# Mutations in an antibody Fv directed at toxin Y4kP

Target, toxin Y4kP from Hyphomicrobiales (possibly one domain of it): MSRKRIRWTKRALRRLDEIGAHIEKDNPEAAARVIARIVTAAEHLAEQPAMGRIGRIKATRELVLVDIPYIVPYRINGDTVEIVTVMHAAQRWPQTL

Starting Fv, with heavy (HC) and light (LC) chains each numbered sequentially: VH: EVTLKESGPALVKPTQTLTLTCTFSGFSLSSPGMGVGWIRQPPGKALEWLANIYRDDIKFYNPSLKNRLTISKDTSKNQVVLTMTNMDPVDTATYYCARLTFDDESVWGQGTMVTVSS VL: DIQMTQSPSSLSASVGDRVTITCLASEDIDDDLAWYQQKPGKAPKLLIYAADNLASGVPSRFSGSGSGTDYTLTISSLQPEDFATYYCQQAYIYPSTFGGGTKVEIK

A model of the two together, with the target as the first chain:
């Protein structure tokens, strides 16, 4: 199977920074581990782009992380996987991405 | 005031490894939303993005450079280091570092000219 | 990668002229577009960020517009100090990419 190229949007990167800064207030080591875990999980989409469930927002899929409360909405576009954002599992979904 | 300064060799021989250091002041890479990037410009040619690194240690590299690049940070020293292997005369350029934010203006260093010749 | 196509590659204009430079992205970049000015021997200077926001200290004769894939830098009344090369840059998808530049020469 051909590998997809992962593309990170500015929104997704901003969200990673916000998540890390929030956790870091109480536990800097946990912040680093959570960020690394999210990035690693998203990178697996290069080999398995269809592993996420059908997303709540049109034309998206969602990679649900079972060990931490985060969801990674993404799009498959030809040979690329676009990481659209990162959501906390309890967050209210936006109507559009 | 935000300032950045590039340092490293002005002359490098083909095949050698280039190491450039960006030393900055007026901000910290430990602050939310902060990043540093490297950009180069061959004489008379367009700007080319090389790599960036953010507070959370997320890194991005220009894929056209085929894994020749490594970027790292030392937050305590306010430094970012770029390493570029297997230098070639076509890599002759002015190398800039710049502060990046997700919401805000970029601020650039003055640049350092690196010439690659035997 | 997102390709950024600037036009024209160069132009000559008189002081007081309205100058327009365009930048076309190969795909929608959601207004994550910056404009830079670079004078010979100097580092680039940010003029416009997020398509239409004027950077601090930049004269109001500079303005940005556009959306989606089509973006424009306008200089409403060209001044002698505006002789420079101008670059656009997308920051929507990393790695960030630059246009090829537009050299503005004053007649």
């Amino acid at each position: 199977m051909s590998r997809k190229r992962i593309r990170w949007t500015k929104r997704a990167l901003r969200r990673l920074d916000e998540i890390g800064a929030h956790i870091e207030k109480d536990n800097p080591e946990a912040a680093a581990r959570v960020i690394a875990r999210i990035v690693t999980a998203a990178e697996h989409l290069a080999e398995q782009p269809a592993m996420g469930r059908i997303g709540r927002i049109k034309a998206t899929r969602e990679l649900v992380l079972v060990d931490i409360p985060y969801i990674v909405p993404y799009r498959i576009n030809g040979d690329t996987v676009e990481i659209v954002t990162v959501m906390h599992a309890a967050q209210r979904w936006p109507q559009t991405l | 005031e935000v300032t950045l300064k590039e340092s490293g060799p002005a002359l490098v021989k083909p095949t050698q490894t280039l190491t450039l250091t960006c030393t900055f002041s007026g901000f910290s890479l430990s602050s939310p939303g902060m990043g540093v990037g490297w950009i180069r410009q061959p004489p008379g040619k367009a700007l080319e993005w090389l790599a960036n690194i953010y507070r959370d240690d997320i890194k991005f590299y220009n894929p056209s450079l085929k894994n020749r690049l490594t970027i790292s940070k030392d937050t305590s020293k306010n430094q970012v280091v770029l390493t570029m292997t297997n230098m070639d005369p076509v890599d002759t350029a002015t190398y800039y570092c710049a502060r990046l934010t997700f919401d805000d203006e970029s601020v650039w260093g003055q640049g350092t000219m690196v010439t690659v010749s035997s | 990668d997102i390709q950024m196509t600037q036009s024209p590659s160069s132009l000559s204009a008189s002081v007081g002229d309205r100058v327009t430079i365009t930048c076309l992205a190969s795909e929608d970049i959601d207004d994550d577009l910056a404009w830079y000015q670079q004078k010979p021997g100097k580092a680039p200077k940010l003029l416009i960020y997020a398509a239409d926001n004027l950077a601090s200290g930049v004269p109001s004769r500079f303005s940005g517009s556009g959306s989606g894939t089509d973006y424009t830098l306008t200089i409403s009344s060209l001044q002698p100090e505006d002789f420079a090369t101008y670059y656009c840059q997308q920051a929507y998808i990393y790695p960030s990419t630059f246009g090829g530049g537009t050299k503005v020469e004053i007649k």

All structures and binding outcomes described here are computed, not measured.

Round 1. HC Asp56→Leu replaces a CDR-H2 carboxylate that lies close to the like charge of target Asp17. The mutant ranks higher than the starting design and becomes the incumbent. The leucine rests against target Gly20 and Ile35, while HC Phe102 loses its packing against target Lys10. The gain probably reflects relief of charge repulsion, new nonpolar contact, or both.

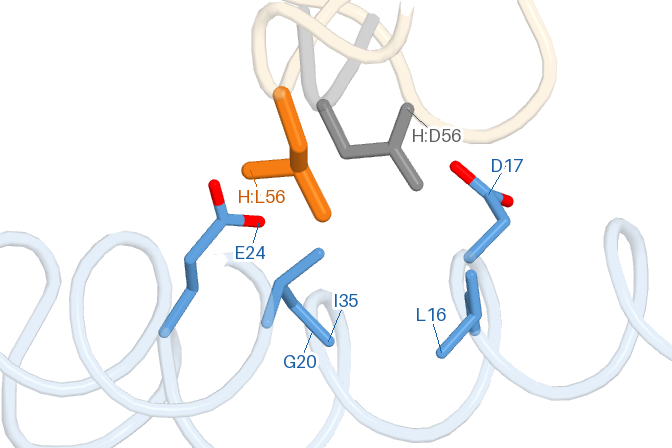
HC Asp56→Leu, with the old side chain in gray, the new one in orange, and target Leu16, Asp17, Gly20, Glu24 and Ile35 in blue. Only one of the repeated predictions is pictured each time, with dashes for its possible hydrogen bonds; a bond that most other predictions lack is treated as absent in the text.

Round 2. LC Ala91→Asp alters a CDR-L3 residue that only grazes target Lys10. Predicted binding is essentially unchanged, and the incumbent stays. The aspartate forms a salt bridge with that lysine and HC Phe102 packs against it again, but LC Asp32 loses its own bridge to it. One acidic partner appears simply to replace another.

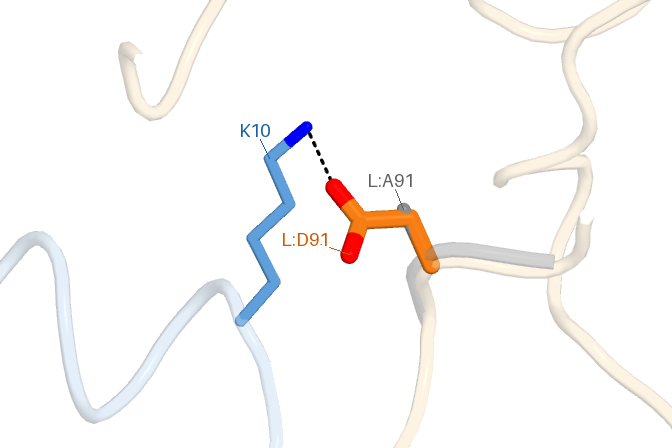
LC Ala91→Asp beside target Lys10.

Round 3. LC Tyr92 in CDR-L3 hydrogen-bonds to target Glu82 and pairs backbone to backbone with target Lys10. LC Tyr92→His ranks about level with the incumbent and is not kept. Histidine preserves the backbone bond but loses the bond to Glu82, an acid that now lies near LC Glu27. The tyrosine's bond to Glu82 therefore seems to contribute little.

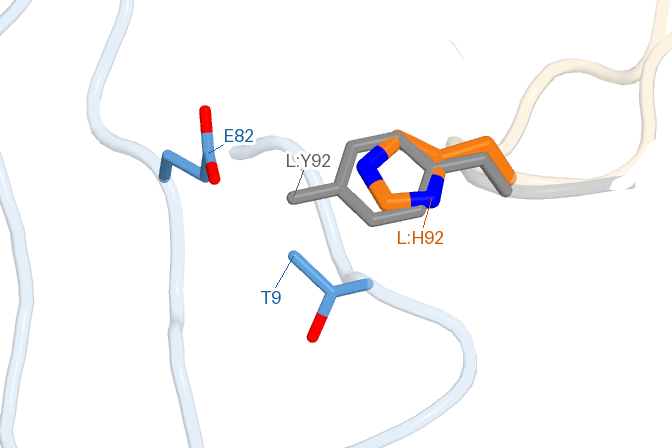
LC Tyr92→His with target Thr9 and Glu82.

Round 4. HC Ile58→Phe enlarges a CDR-H2 side chain that sits against the helical target residues Leu16 and Ile35. The calculation has no clear preference, so isoleucine remains. The ring keeps those contacts and also reaches target Leu13, while LC Glu27 again comes close to target Glu82. Isoleucine may already cover this hydrophobic patch adequately.

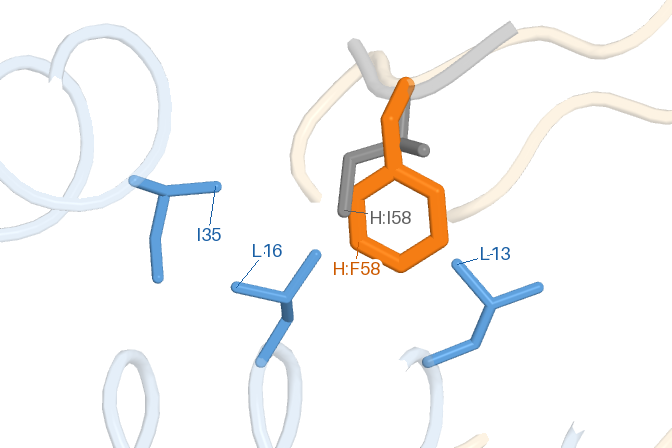
HC Ile58→Phe with target Leu13, Leu16 and Ile35.

Round 5. LC Tyr94→Pro changes a CDR-L3 residue that contacts target Leu13 and shares a main-chain hydrogen bond with Trp8, in a target strand. The modelled interface neither improves nor deteriorates appreciably, and the incumbent stands. Proline, which has no amide hydrogen to donate, loses the bond but still touches Leu13. The contacts do not explain why this loss is tolerated.

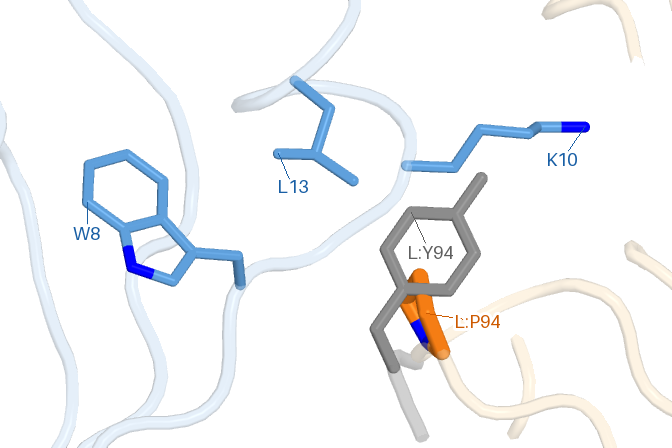
LC Tyr94→Pro with target Trp8, Lys10 and Leu13.

Round 6. HC Arg55 in CDR-H2 forms salt bridges with Asp17 and Glu24 on a target helix and hydrogen-bonds to the Asp17 backbone. HC Arg55→Asp is predicted to bind far worse and is discarded. The mutant cannot be placed reliably on the target, so its contacts are unknown. A likely cause is that a short, negative side chain both forfeits the arginine's interactions and repels the target's acids.

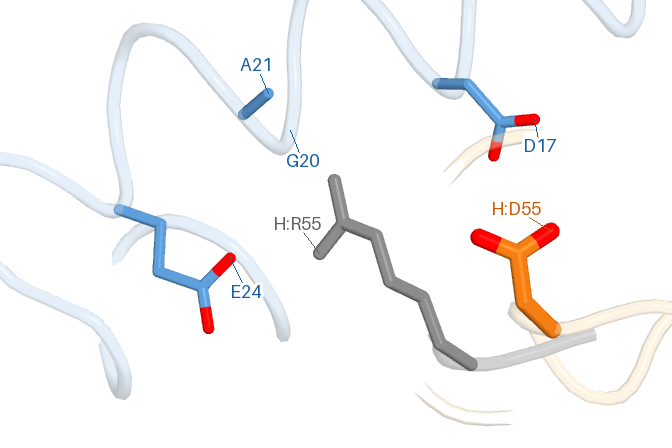
HC Arg55→Asp with target Asp17, Gly20, Ala21 and Glu24.

Round 7. HC Pro32→Asn puts a polar amide in CDR-H1, where proline leans on target Ala21. The ranking hardly moves, and proline is retained. Asparagine makes only glancing contact with target Asp17 and Ala21, which suggests that close packing here matters little.

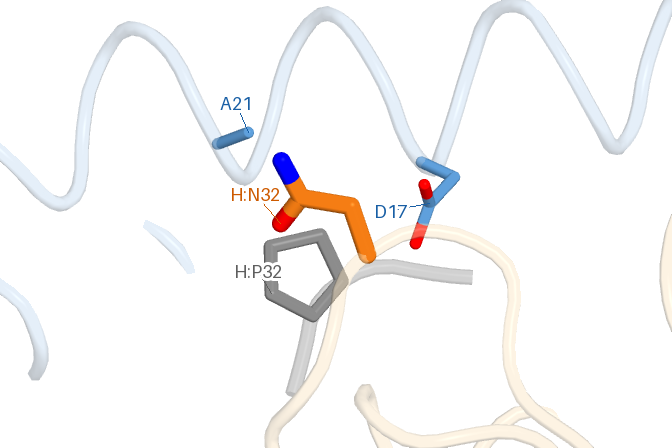
HC Pro32→Asn near target Asp17 and Ala21.

Round 8. HC Arg55→Ser substitutes a small, neutral residue for the arginine that bridges target Asp17 and Glu24. The mutation is predicted to weaken binding and is not adopted. Serine scarcely reaches Asp17, and HC Leu56 loses contact with target Ile35. Since serine brings no negative charge, the loss of contact along the helix appears costly even without repulsion.

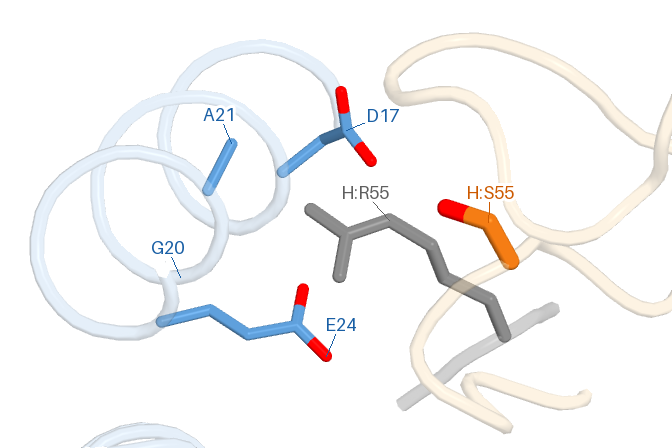
HC Arg55→Ser with target Asp17, Gly20, Ala21 and Glu24.

Round 9. HC Phe102 in CDR-H3 lies against target Leu13, Arg14 and Asp17, and its backbone hydrogen-bonds to target Lys10 and Arg14. HC Phe102→Leu is predicted to bind about equally well, leaving the incumbent in place. Leucine keeps the interactions with Leu13 and Arg14 but not the others. Contacts also shift in the light chain: LC Glu27 moves its salt bridge from target Arg7 to Arg5, LC Tyr92 exchanges its backbone bond with target Lys10 for bonding and packing with Arg7, and LC Ile93 leaves target Thr9. These gains and losses may roughly cancel.

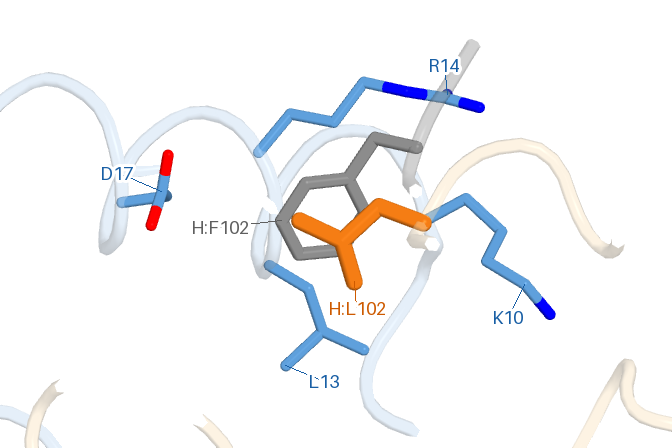
HC Phe102→Leu with target Lys10, Leu13, Arg14 and Asp17.

Round 10. LC Tyr94→Phe removes the hydroxyl from the residue that touches target Leu13 and pairs with the backbone of target Trp8. It is neither favored nor disfavored by the calculation, and tyrosine stays. The backbone bond persists while the Leu13 contact drops away, so neither that contact nor the hydroxyl seems essential.

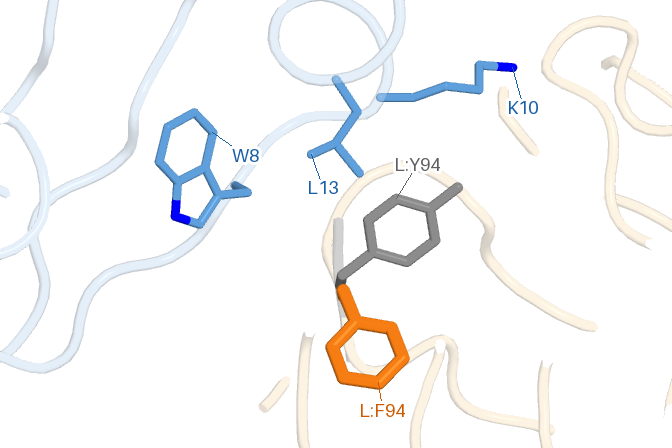
LC Tyr94→Phe with target Trp8, Lys10 and Leu13.

Round 11. HC Phe60→Leu trims a CDR-H2 side chain that lies against Trp8 in a target strand and Leu13 in a target helix. The modelled interface improves greatly, and this design, which also carries HC Leu56, becomes the incumbent. Leucine keeps the same partners, and HC Tyr54 now packs against Leu13 too. A smaller, branched side chain may let the loop settle more closely on this hydrophobic surface, although the modest change in contacts does not fully explain so large a gain.

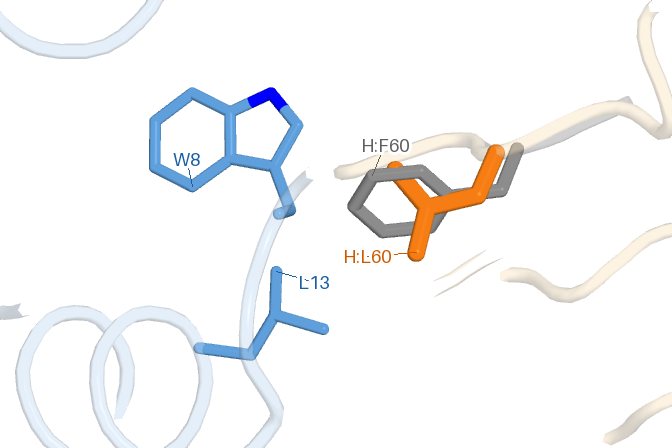
HC Phe60→Leu with target Trp8 and Leu13.

Round 12. LC Tyr94→Phe is repeated on the new incumbent, where the tyrosine still contacts target Leu13 and bonds to the backbone of target Trp8. The two designs rank about the same, and the mutation is not carried forward. This time phenylalanine preserves both interactions, and HC Phe102 regains packing against target Lys10. The hydroxyl again looks dispensable.

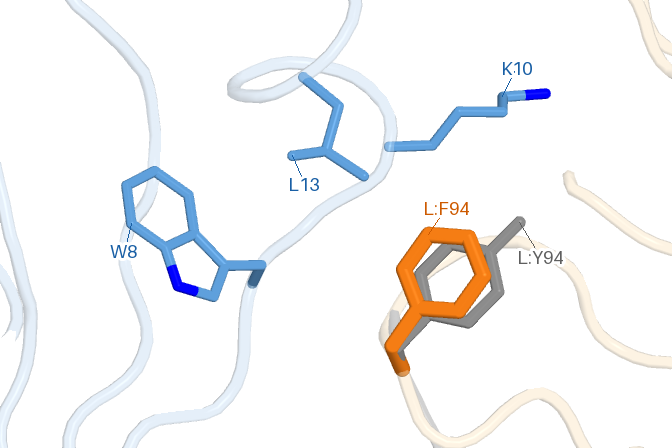
LC Tyr94→Phe alongside target Trp8, Lys10 and Leu13.

Round 13. HC Tyr54→Phe takes the hydroxyl off the CDR-H2 ring that now meets target Leu13. Predicted binding holds steady, and the incumbent is unchanged. Phenylalanine makes the same contact, which presumably depends on the ring common to both residues.

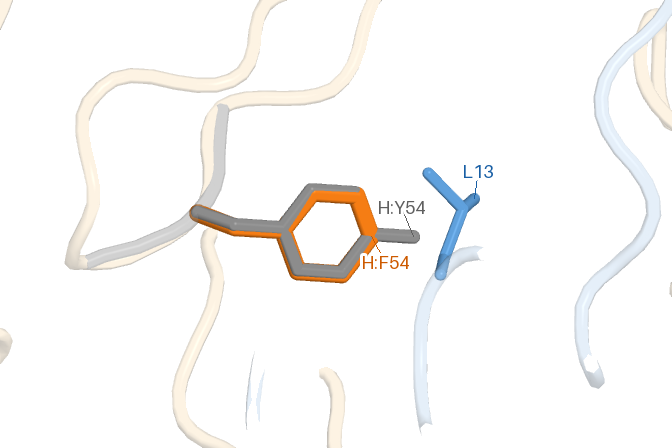
HC Tyr54→Phe beside target Leu13.

Round 14. HC Arg55→Tyr places a neutral aromatic residue where arginine forms salt bridges with target Asp17 and Glu24 and bonds to the Asp17 backbone. The mutant ranks on a par with the incumbent, which is retained. Tyrosine lies against target Asp17 and Ala21 and hydrogen-bonds to the Ala21 backbone, while HC Tyr54 loses contact with target Leu13. Taken with the aspartate and serine results, this suggests that the position needs enough reach to engage the helix, but not necessarily a positive charge.

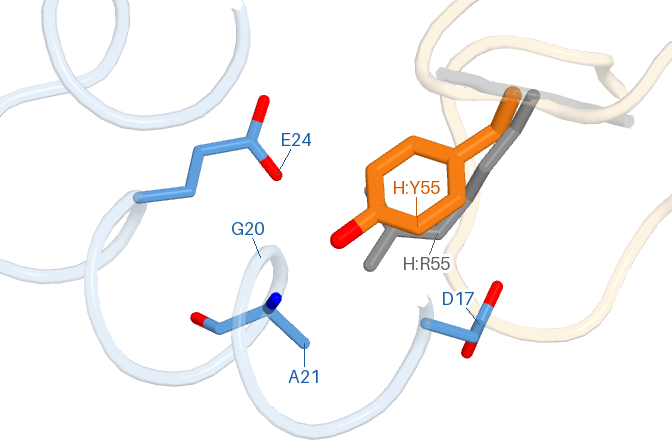
HC Arg55→Tyr with target Asp17, Gly20, Ala21 and Glu24.

Round 15. LC Pro95→Trp replaces a CDR-L3 proline that only brushes target Arg5. The mutation is disfavored by the calculation, and the incumbent stays. Tryptophan finds no consistent partner on the target, although LC Tyr92 gains packing against target Thr9 and Glu82. The contacts do not account for the decline; proline may help shape the loop, or the indole may be hard to accommodate.

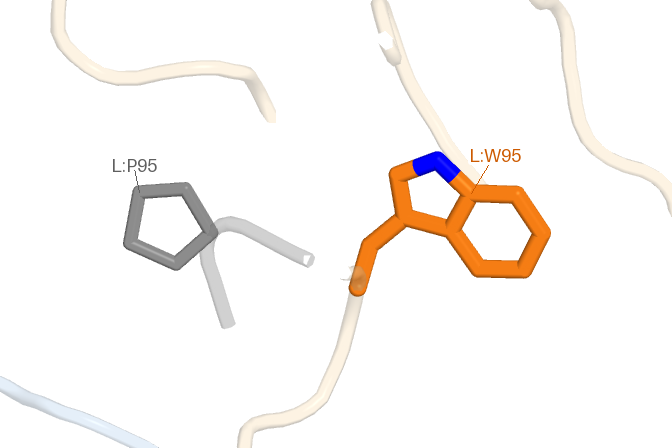
LC Pro95→Trp, with the old binder superimposed on the new pose and no target residue near enough to draw.

The best design is the incumbent from round 11, which carries HC Asp56→Leu and HC Phe60→Leu. It ranks far higher than the starting Fv, and its interface is predicted with confidence.

Final design: VH: EVTLKESGPALVKPTQTLTLTCTFSGFSLSSPGMGVGWIRQPPGKALEWLANIYRLDIKLYNPSLKNRLTISKDTSKNQVVLTMTNMDPVDTATYYCARLTFDDESVWGQGTMVTVSS VL: DIQMTQSPSSLSASVGDRVTITCLASEDIDDDLAWYQQKPGKAPKLLIYAADNLASGVPSRFSGSGSGTDYTLTISSLQPEDFATYYCQQAYIYPSTFGGGTKVEIK

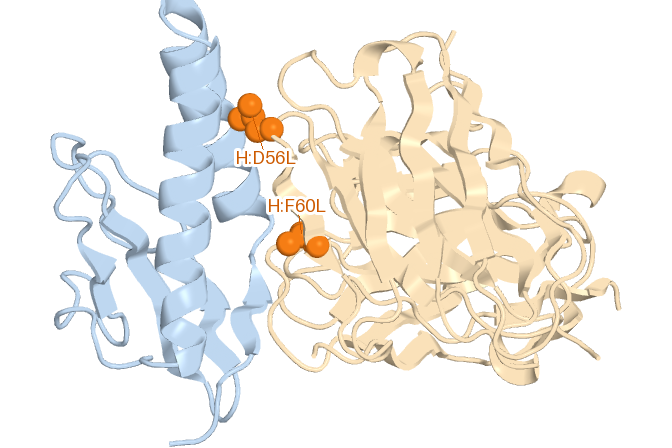
The final complex, with the target in pale blue, the binder in pale orange, and the mutated side chains HC Leu56 and HC Leu60 as orange spheres.

Against this target, the predictions favor a binder whose CDR-H2 covers the hydrophobic surface of target Trp8, Leu13, Leu16 and Ile35 with well-fitted nonpolar side chains. Leucine is preferred to aspartate at HC 56 and strongly preferred to phenylalanine at HC 60. Isoleucine or phenylalanine serves at HC 58, and tyrosine or phenylalanine at HC 54. In CDR-H3, either phenylalanine or leucine at HC 102 covers target Leu13 and Arg14. HC 55 appears to need a large side chain able to hydrogen-bond to the target helix, such as arginine or tyrosine.

Around this core, the final model pairs binder acids with the target's basic residues: HC Asp103 with Arg14, HC Asp104 and LC Asp32 with Lys10, LC Glu27 with Arg7, and LC Asp1 with Arg5. None of these acids is tested by mutation, and adding another beside Lys10 brings no predicted benefit. LC 92 and LC 94 make backbone bonds to target Lys10 and Trp8, respectively, and tolerate the substitutions tried. The predictions argue against acidic side chains at HC 55 or HC 56, near target Asp17, against a short residue at HC 55, and against tryptophan in place of LC Pro95.